# Mutating a minibinder against a streptococcal HeH/LEM domain

The target is a HeH/LEM domain from Streptococcus.

Target sequence: MNKYRSTVDFTSRAEGVSCSEGQIVELDGAVANQINDKASEKFPDYAPFLELVERKKQTVADIKKALEEKGIDYPSKATKEELLALLVE

Starting minibinder sequence: GRIRPRPLLDEPAFLLEYERGRRRVYVYAERLPDGRAYRFTRIVVVDGEPRVEAERIANVRTVRAAVRVARRIILERLRQ

Here is the predicted structure of the unmutated complex.
């Protein structure tokens, strides 16, 4: 999950989100994008409703999972940097 | 207190809220299906219970214009 700051009070029940202005919330990037897309469509004068504050740090486990989903083999002793390099391919 | 809109992203509507101490006045502003007007419902909380006091339609097409109308409705109530 990423951390976002809410720029306005708002409610979006579809995503289960209700925020006060200035509130910090943790959301998946896809969820936050859906909210901001709806905000831009319906309330363009007040959009975006969510501003990124902090992006989720990838863990070694996250990177290994991504490699496994792509079917890419990796050394068990690979460093985080080495694993990331394999994903670029 | 401050008067600011609260968009309700699942509806063609917003809530404009005023709270100061025990005074709570809200306007629920709903965009009508043809997009040419909004319906404004003024709600006052009395003894913890919301009560609809008034309903008004104004021919405004933008959220910004609807917010101005809703704000006026709250301010008129606060003068009573």
């Amino acid at each position: 999950m990423n951390k976002y700051r809410s720029t306005v009070d708002f409610t979006s029940r579809a995503e289960g989100v209700s925020c006060s202005e200035g509130q910090i919330v943790e959301l998946d990037g896809a969820v936050a994008n859906q909210i901001n897309d709806k905000a831009s469509e319906k309330f363009p004068d007040y959009a975006p409703f969510l501003e990124l504050v902090e992006r989720k740090k990838q863990t070694v486990a996250d990177i290994k999972k991504a490699l496994e989903e792509k079917g890419i083999d990796y050394p068990s002793k690979a460093t985080k940097e080495e694993l990331l390099a394999l994903l670029v391919e | 207190g401050r008067i600011r809109p609260r968009p309700l992203l699942d509806e063609p509507a917003f809530l404009l809220e005023y709270e100061r101490g025990r005074r709570r006045v809200y306007v629920y502003a709903e965009r009508l299906p043809d997009g040419r007007a909004y319906r404004f419902t003024r709600i006052v909380v009395v003894d913890g219970e919301p009560r609809v006091e008034a309903e008004r339609i104004a021919n405004v097409r933008t959220v910004r214009a609807a917010v101005r109308v809703a704000r006026r409705i709250i301010l008129e109530r606060l003068r009573q």

Every structure here, and every gain, loss or lack of change, is a computational estimate rather than a measurement.

1. We begin with D10→G, in a binder loop, which is predicted to be deleterious. Glycine removes a negative charge and loosens the backbone. Neither the starting design nor the mutant can be placed reliably on the target, so we have no contacts to explain the drop.

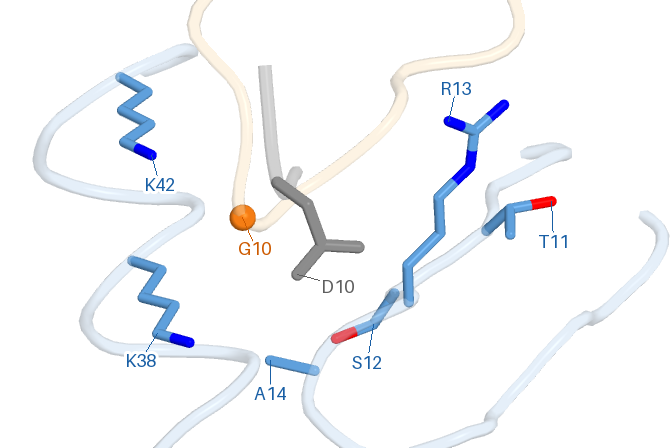
Binder D10→G, with the old side chain in gray, the new residue in orange, and target residues including R13, A14 and K38 in blue. Dashes in these pictures mark polar contacts in a single prediction; a bond that most other predictions lack is treated as absent in the text.

2. Next is V67→L, in the binder's helix, and it is predicted to be neutral. The side chain grows by one carbon and stays hydrophobic. The docking remains uncertain, and we keep the starting design as our parent sequence, the best so far.

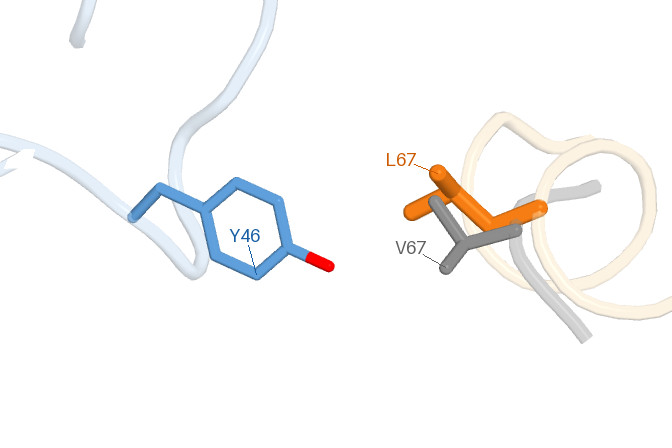
Binder V67→L, shown with target Y46.

3. In the binder's first strand, R6→E scores below the parent sequence. A long, positive hydrogen-bond donor becomes a shorter, negative acceptor, but without a dependable complex we cannot tell which difference matters.

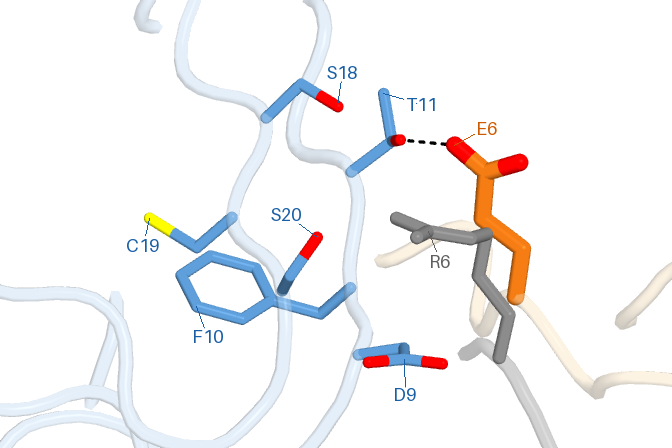
Binder R6→E, with target D9, F10, T11, S18 and C19.

4. Back in the binder's loop, L9→Q is predicted to bind worse. A polar amide replaces a hydrophobic side chain. Losing nonpolar surface could be the cost, though neither version docks clearly enough to show it.

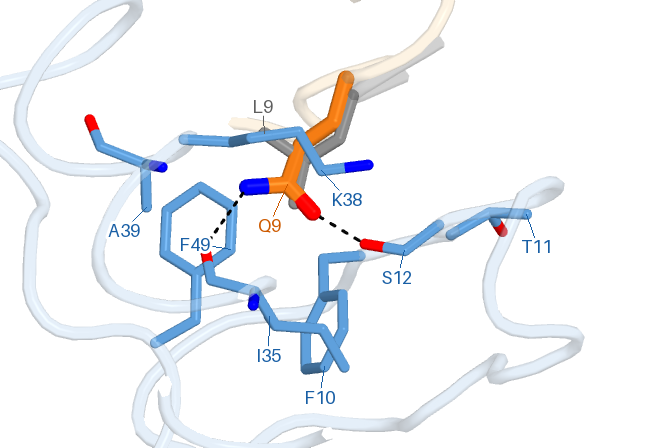
Binder L9→Q, with target F10, I35, K38, A39 and F49.

5. The mutation F14→Y, in the binder's second strand, is predicted to be deleterious. It adds only a hydroxyl to the ring, and the unresolved complex offers no explanation.

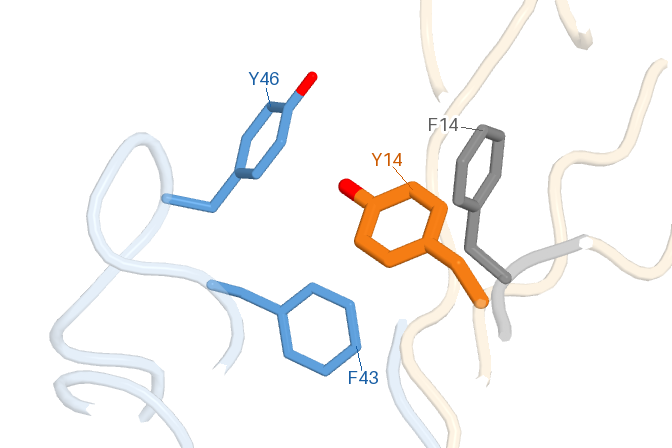
Binder F14→Y beside target F43 and Y46.

6. With I57→E, in the fifth strand, the binder scores about level with the parent sequence. The new glutamate makes no consistent contact with the target, which may be why so sharp a chemical change matters little. It is not carried forward.

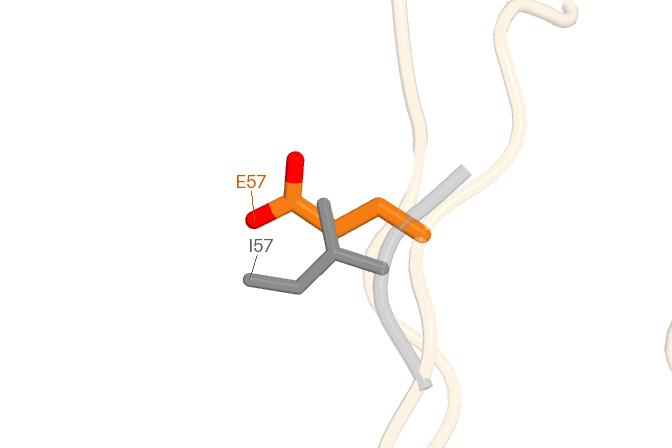
Binder I57→E, with no target residue near enough to draw.

7. This round combines R6→K, D10→E and F14→M, and the binder is predicted to bind worse. Both charges are conserved and position 14 stays hydrophobic, so side-chain shape may matter. We have no trustworthy docking, and cannot separate the three effects.

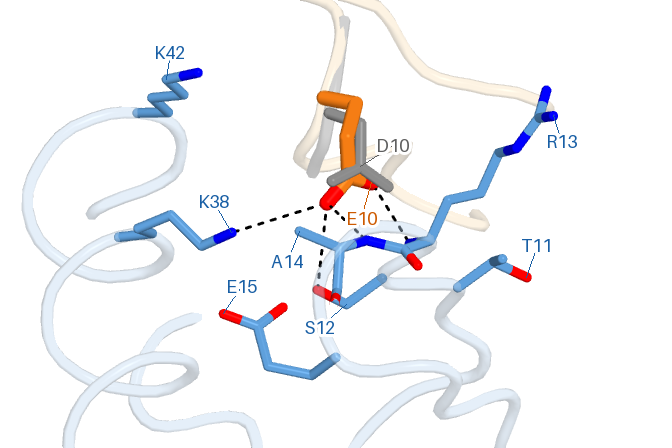
Binder D10→E, with target R13, A14, E15, K38 and K42.

8. A13→W, in the binder's second strand, scores below the parent sequence. An indole in place of a methyl group might crowd the binder's own fold, but no reliable interface is available to test other explanations.

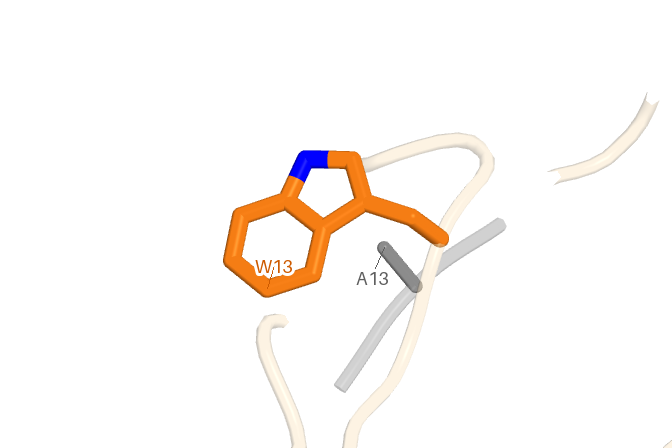
Binder A13→W, with no target residue in drawing range.

9. Now binder D10→E comes alone, and it is predicted to be deleterious. The charge is the same, just one methylene farther out. Together with the glycine result, this suggests a preference for aspartate's short reach, although the placement is still unsettled.

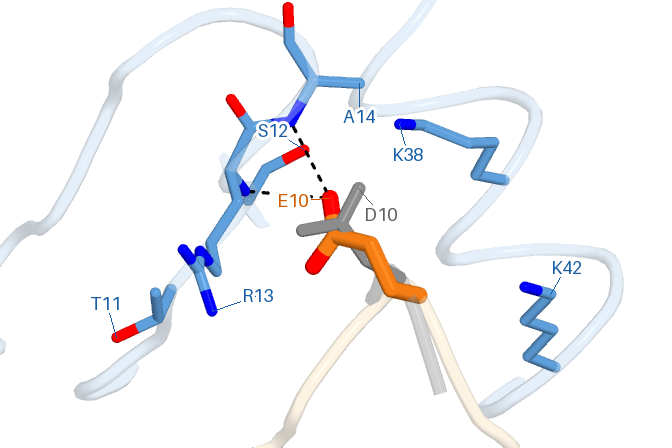
Binder D10→E, with target T11, S12, R13, A14 and K38.

10. Taken together, R4→W, L9→M and D10→R score below the parent sequence. The binder's first strand trades a charge for an aromatic ring, while its loop gains a more flexible hydrophobic residue and reverses a charge. With no credible complex, we cannot assign the loss to any one of them.

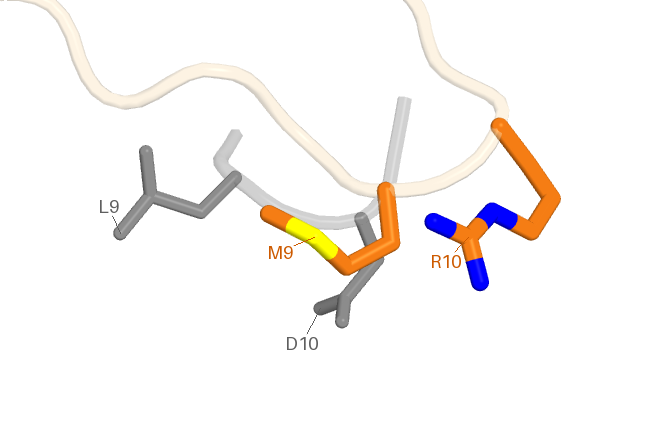
Binder L9→M and D10→R, with the old binder overlaid on the new pose and no target residue close enough to show.

11. P7→A, in the binder's first strand, is predicted to be strongly beneficial, and the mutant becomes the parent sequence. Where the previous parent has no settled placement, we now see a defined interface. Binder A7 forms backbone-to-backbone hydrogen bonds with target D9 and T11, and its methyl group nestles against target F10, F43 and F49. Proline lacks a backbone NH and fits poorly into a regular strand. The likely explanation is that alanine frees this segment to pair with the target's strand, while being small enough to fit among the aromatic rings.

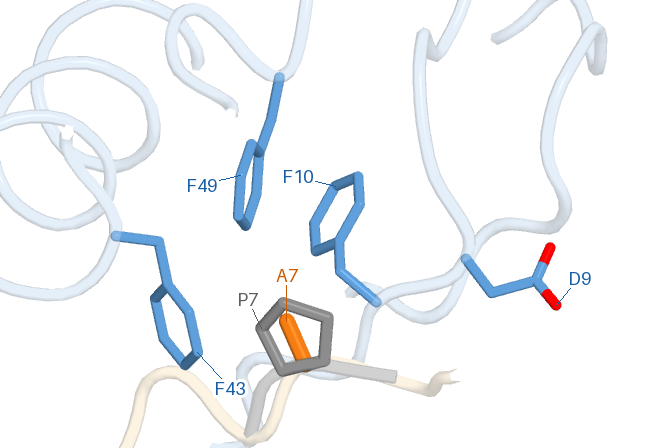
Binder P7→A, with target D9, F10, F43 and F49.

12. The strand mutations P5→V, A7→P and R31→E give a binder that scores far below the new parent sequence. In the parent, binder P5 only grazes target D9, and binder R31 only grazes target E41 and K42. The mutant loses its defined docking. Restoring proline at position 7 is the natural suspect, given the previous round, though the other two may contribute.

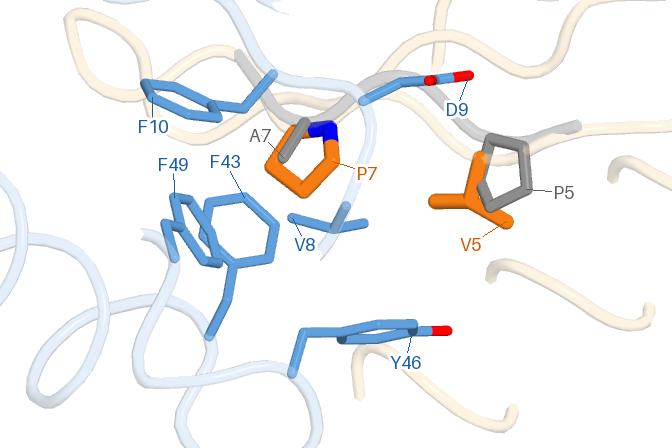
Binder A7→P and P5→V, with target D9, F10, F43, Y46 and F49.

13. L15→F, in the binder's second strand, is predicted to bind far worse. Neither side chain keeps contact with the target, yet the interface shifts. Binder R64 loses its hydrogen bonds with target D45. Binder D10 leaves target S12 for A14, gains a salt bridge to target K38, and approaches the like charge of target E15. The larger ring may disturb the binder's own packing, but these indirect changes do not clearly explain so large a loss.

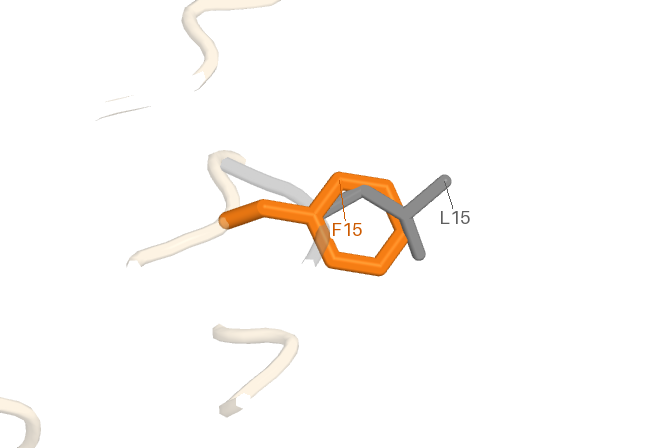
Binder L15→F, with no target residue close enough to appear.

14. The combination R6→E, L8→E and L9→F is predicted to be strongly deleterious. In the parent sequence, binder R6 lies against target D9 and F10, and hydrogen-bonds to target T11 and S18 and the backbone of F10 and C19. Binder L8 is peripheral. Binder L9 fits among target F10, S12, K38, A39, F43 and F49, while its backbone bonds to target T11 and K42. The mutant has no reliable placement. Glutamate cannot donate arginine's hydrogen bonds, and phenylalanine may be too bulky for leucine's site, but this round isolates neither effect.

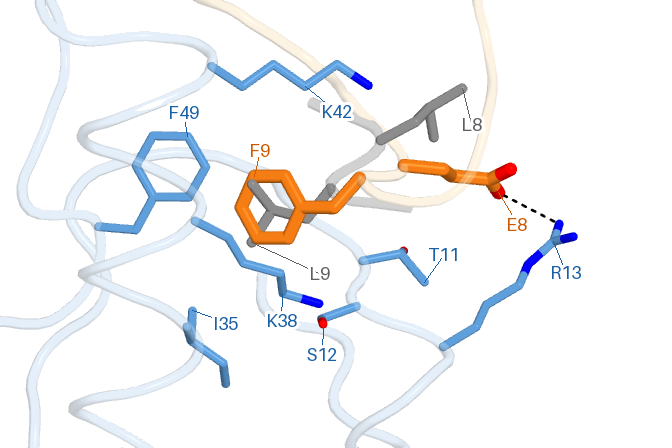
Binder L9→F and L8→E, with target T11, S12, I35, K38, K42 and F49.

15. With R4→A, D10→A and E11→I, the binder scores far below the parent sequence. Before the change, binder R4 forms a salt bridge with target E21, binder D10 hydrogen-bonds to the backbone of target R13 and A14, and binder E11 brushes target K42 and F43. Afterward the docking is uncertain. Stripping polar groups from both ends of the paired segment plausibly removes interactions that hold it in register.

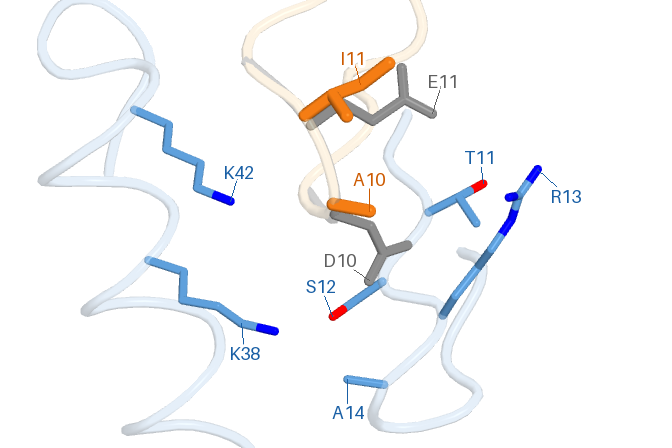
Binder D10→A and E11→I, with target S12, R13, A14, K38 and K42.

16. L8→F, in the binder's first strand, is predicted to be deleterious. Leucine makes only glancing contact with target T11 and F43. Phenylalanine rests more fully on target T11, but neighboring binder A7 loses its packing against target F10. The added contact seems to come at the expense of a more useful one.

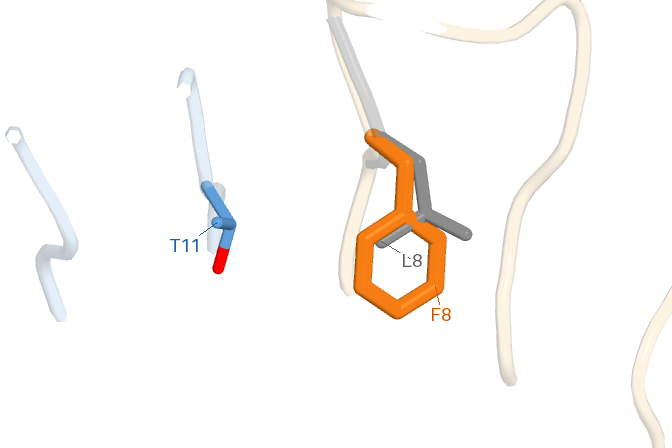
Binder L8→F next to target T11.

17. The loop mutant D10→W is predicted to bind far worse. Binder D10 sits against target S12 and R13 and accepts hydrogen bonds from the backbone of target R13 and A14. With tryptophan, the complex is no longer well defined. A short carboxylate suits backbone NH groups at the start of a helix, and a bulky indole cannot fill that role. That reading also fits the earlier losses with glycine and glutamate.

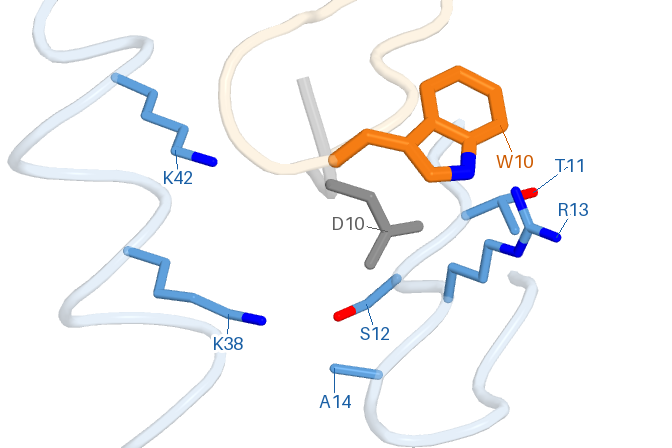
Binder D10→W, with target S12, R13, A14 and K38.

18. P5→L, P12→D and E17→M, in the binder's first two strands, together score above the parent sequence, and all three are carried forward. Binder P5 only skims target D9, whereas L5 leans on target Y46. Binder positions 12 and 17 have no lasting contacts beforehand; now D12 lies against target K42, and M17 just reaches target D9. Elsewhere, binder E11 gains a salt bridge to target R13, and binder F14 meets target F43. In exchange, binder L9 loses its contact with target F10, and binder R64 loses a backbone hydrogen bond to target D45. Removing two strand prolines and adding hydrophobic contact may both help, but no single mutation can take the credit.

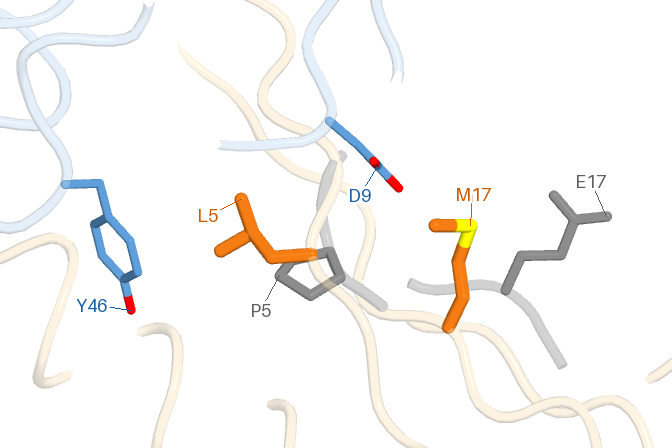
Binder P5→L and E17→M, with target D9 and Y46.

19. I73→L, in the binder's helix, is predicted to be beneficial and is kept. Neither isomer has a persistent target contact. Binder D10 gains a salt bridge with target K38, comes near the negative charge of target E15, and loses contact with target S12. Those same shifts accompany the large loss in round 13, so they do not explain this gain. Better packing within the binder is one possibility.

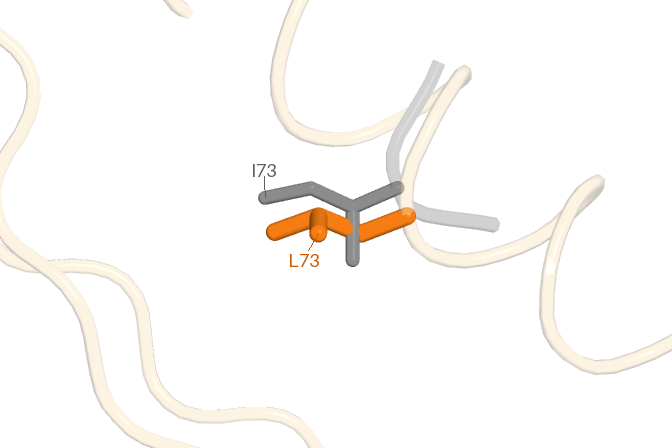
Binder I73→L, with no target residue near enough to include.

The best design overall carries P5→L, P7→A, P12→D, E17→M and I73→L. It scores far above the starting design, and its interface is predicted with confidence.

Final sequence: GRIRLRALLDEDAFLLMYERGRRRVYVYAERLPDGRAYRFTRIVVVDGEPRVEAERIANVRTVRAAVRVARRLILERLRQ

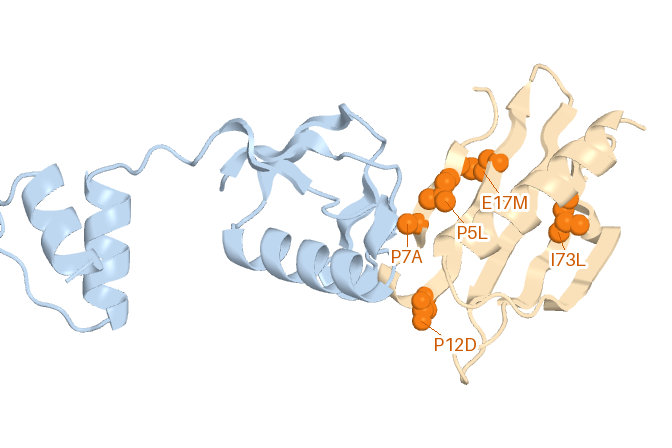
The whole final complex, with the target in pale blue, the binder in pale orange, and side chains that differ from the start as orange spheres.

So what does this target want? Above all, the predictions favor a binder strand that pairs with the backbone of target D9 and T11. At binder position 7, that means a free backbone NH, with alanine fitting against target F10, F43 and F49. On either side, they favor keeping binder R6 as a hydrogen-bond donor, L9 as an aliphatic contact for target A39, F43 and F49, and D10 as a short acid at the backbone of target R13 and A14.

Around this core, the modelled interface covers target F43 and Y46 with hydrophobic binder residues L5, F14 and V63. Binder R4, E11 and R64 form salt bridges with target D9, R13 and D45, respectively, and binder D12 and R31 meet target K42. These outer contacts are mostly untested individually.

The predictions argue against proline at binder position 7, an acid at 6, a polar amide at 9, and glycine, glutamate or tryptophan at 10. They also disfavor tyrosine at 14 and larger aromatic side chains at 8, 13 and 15, even where, as at 15, the side chain stays clear of the target.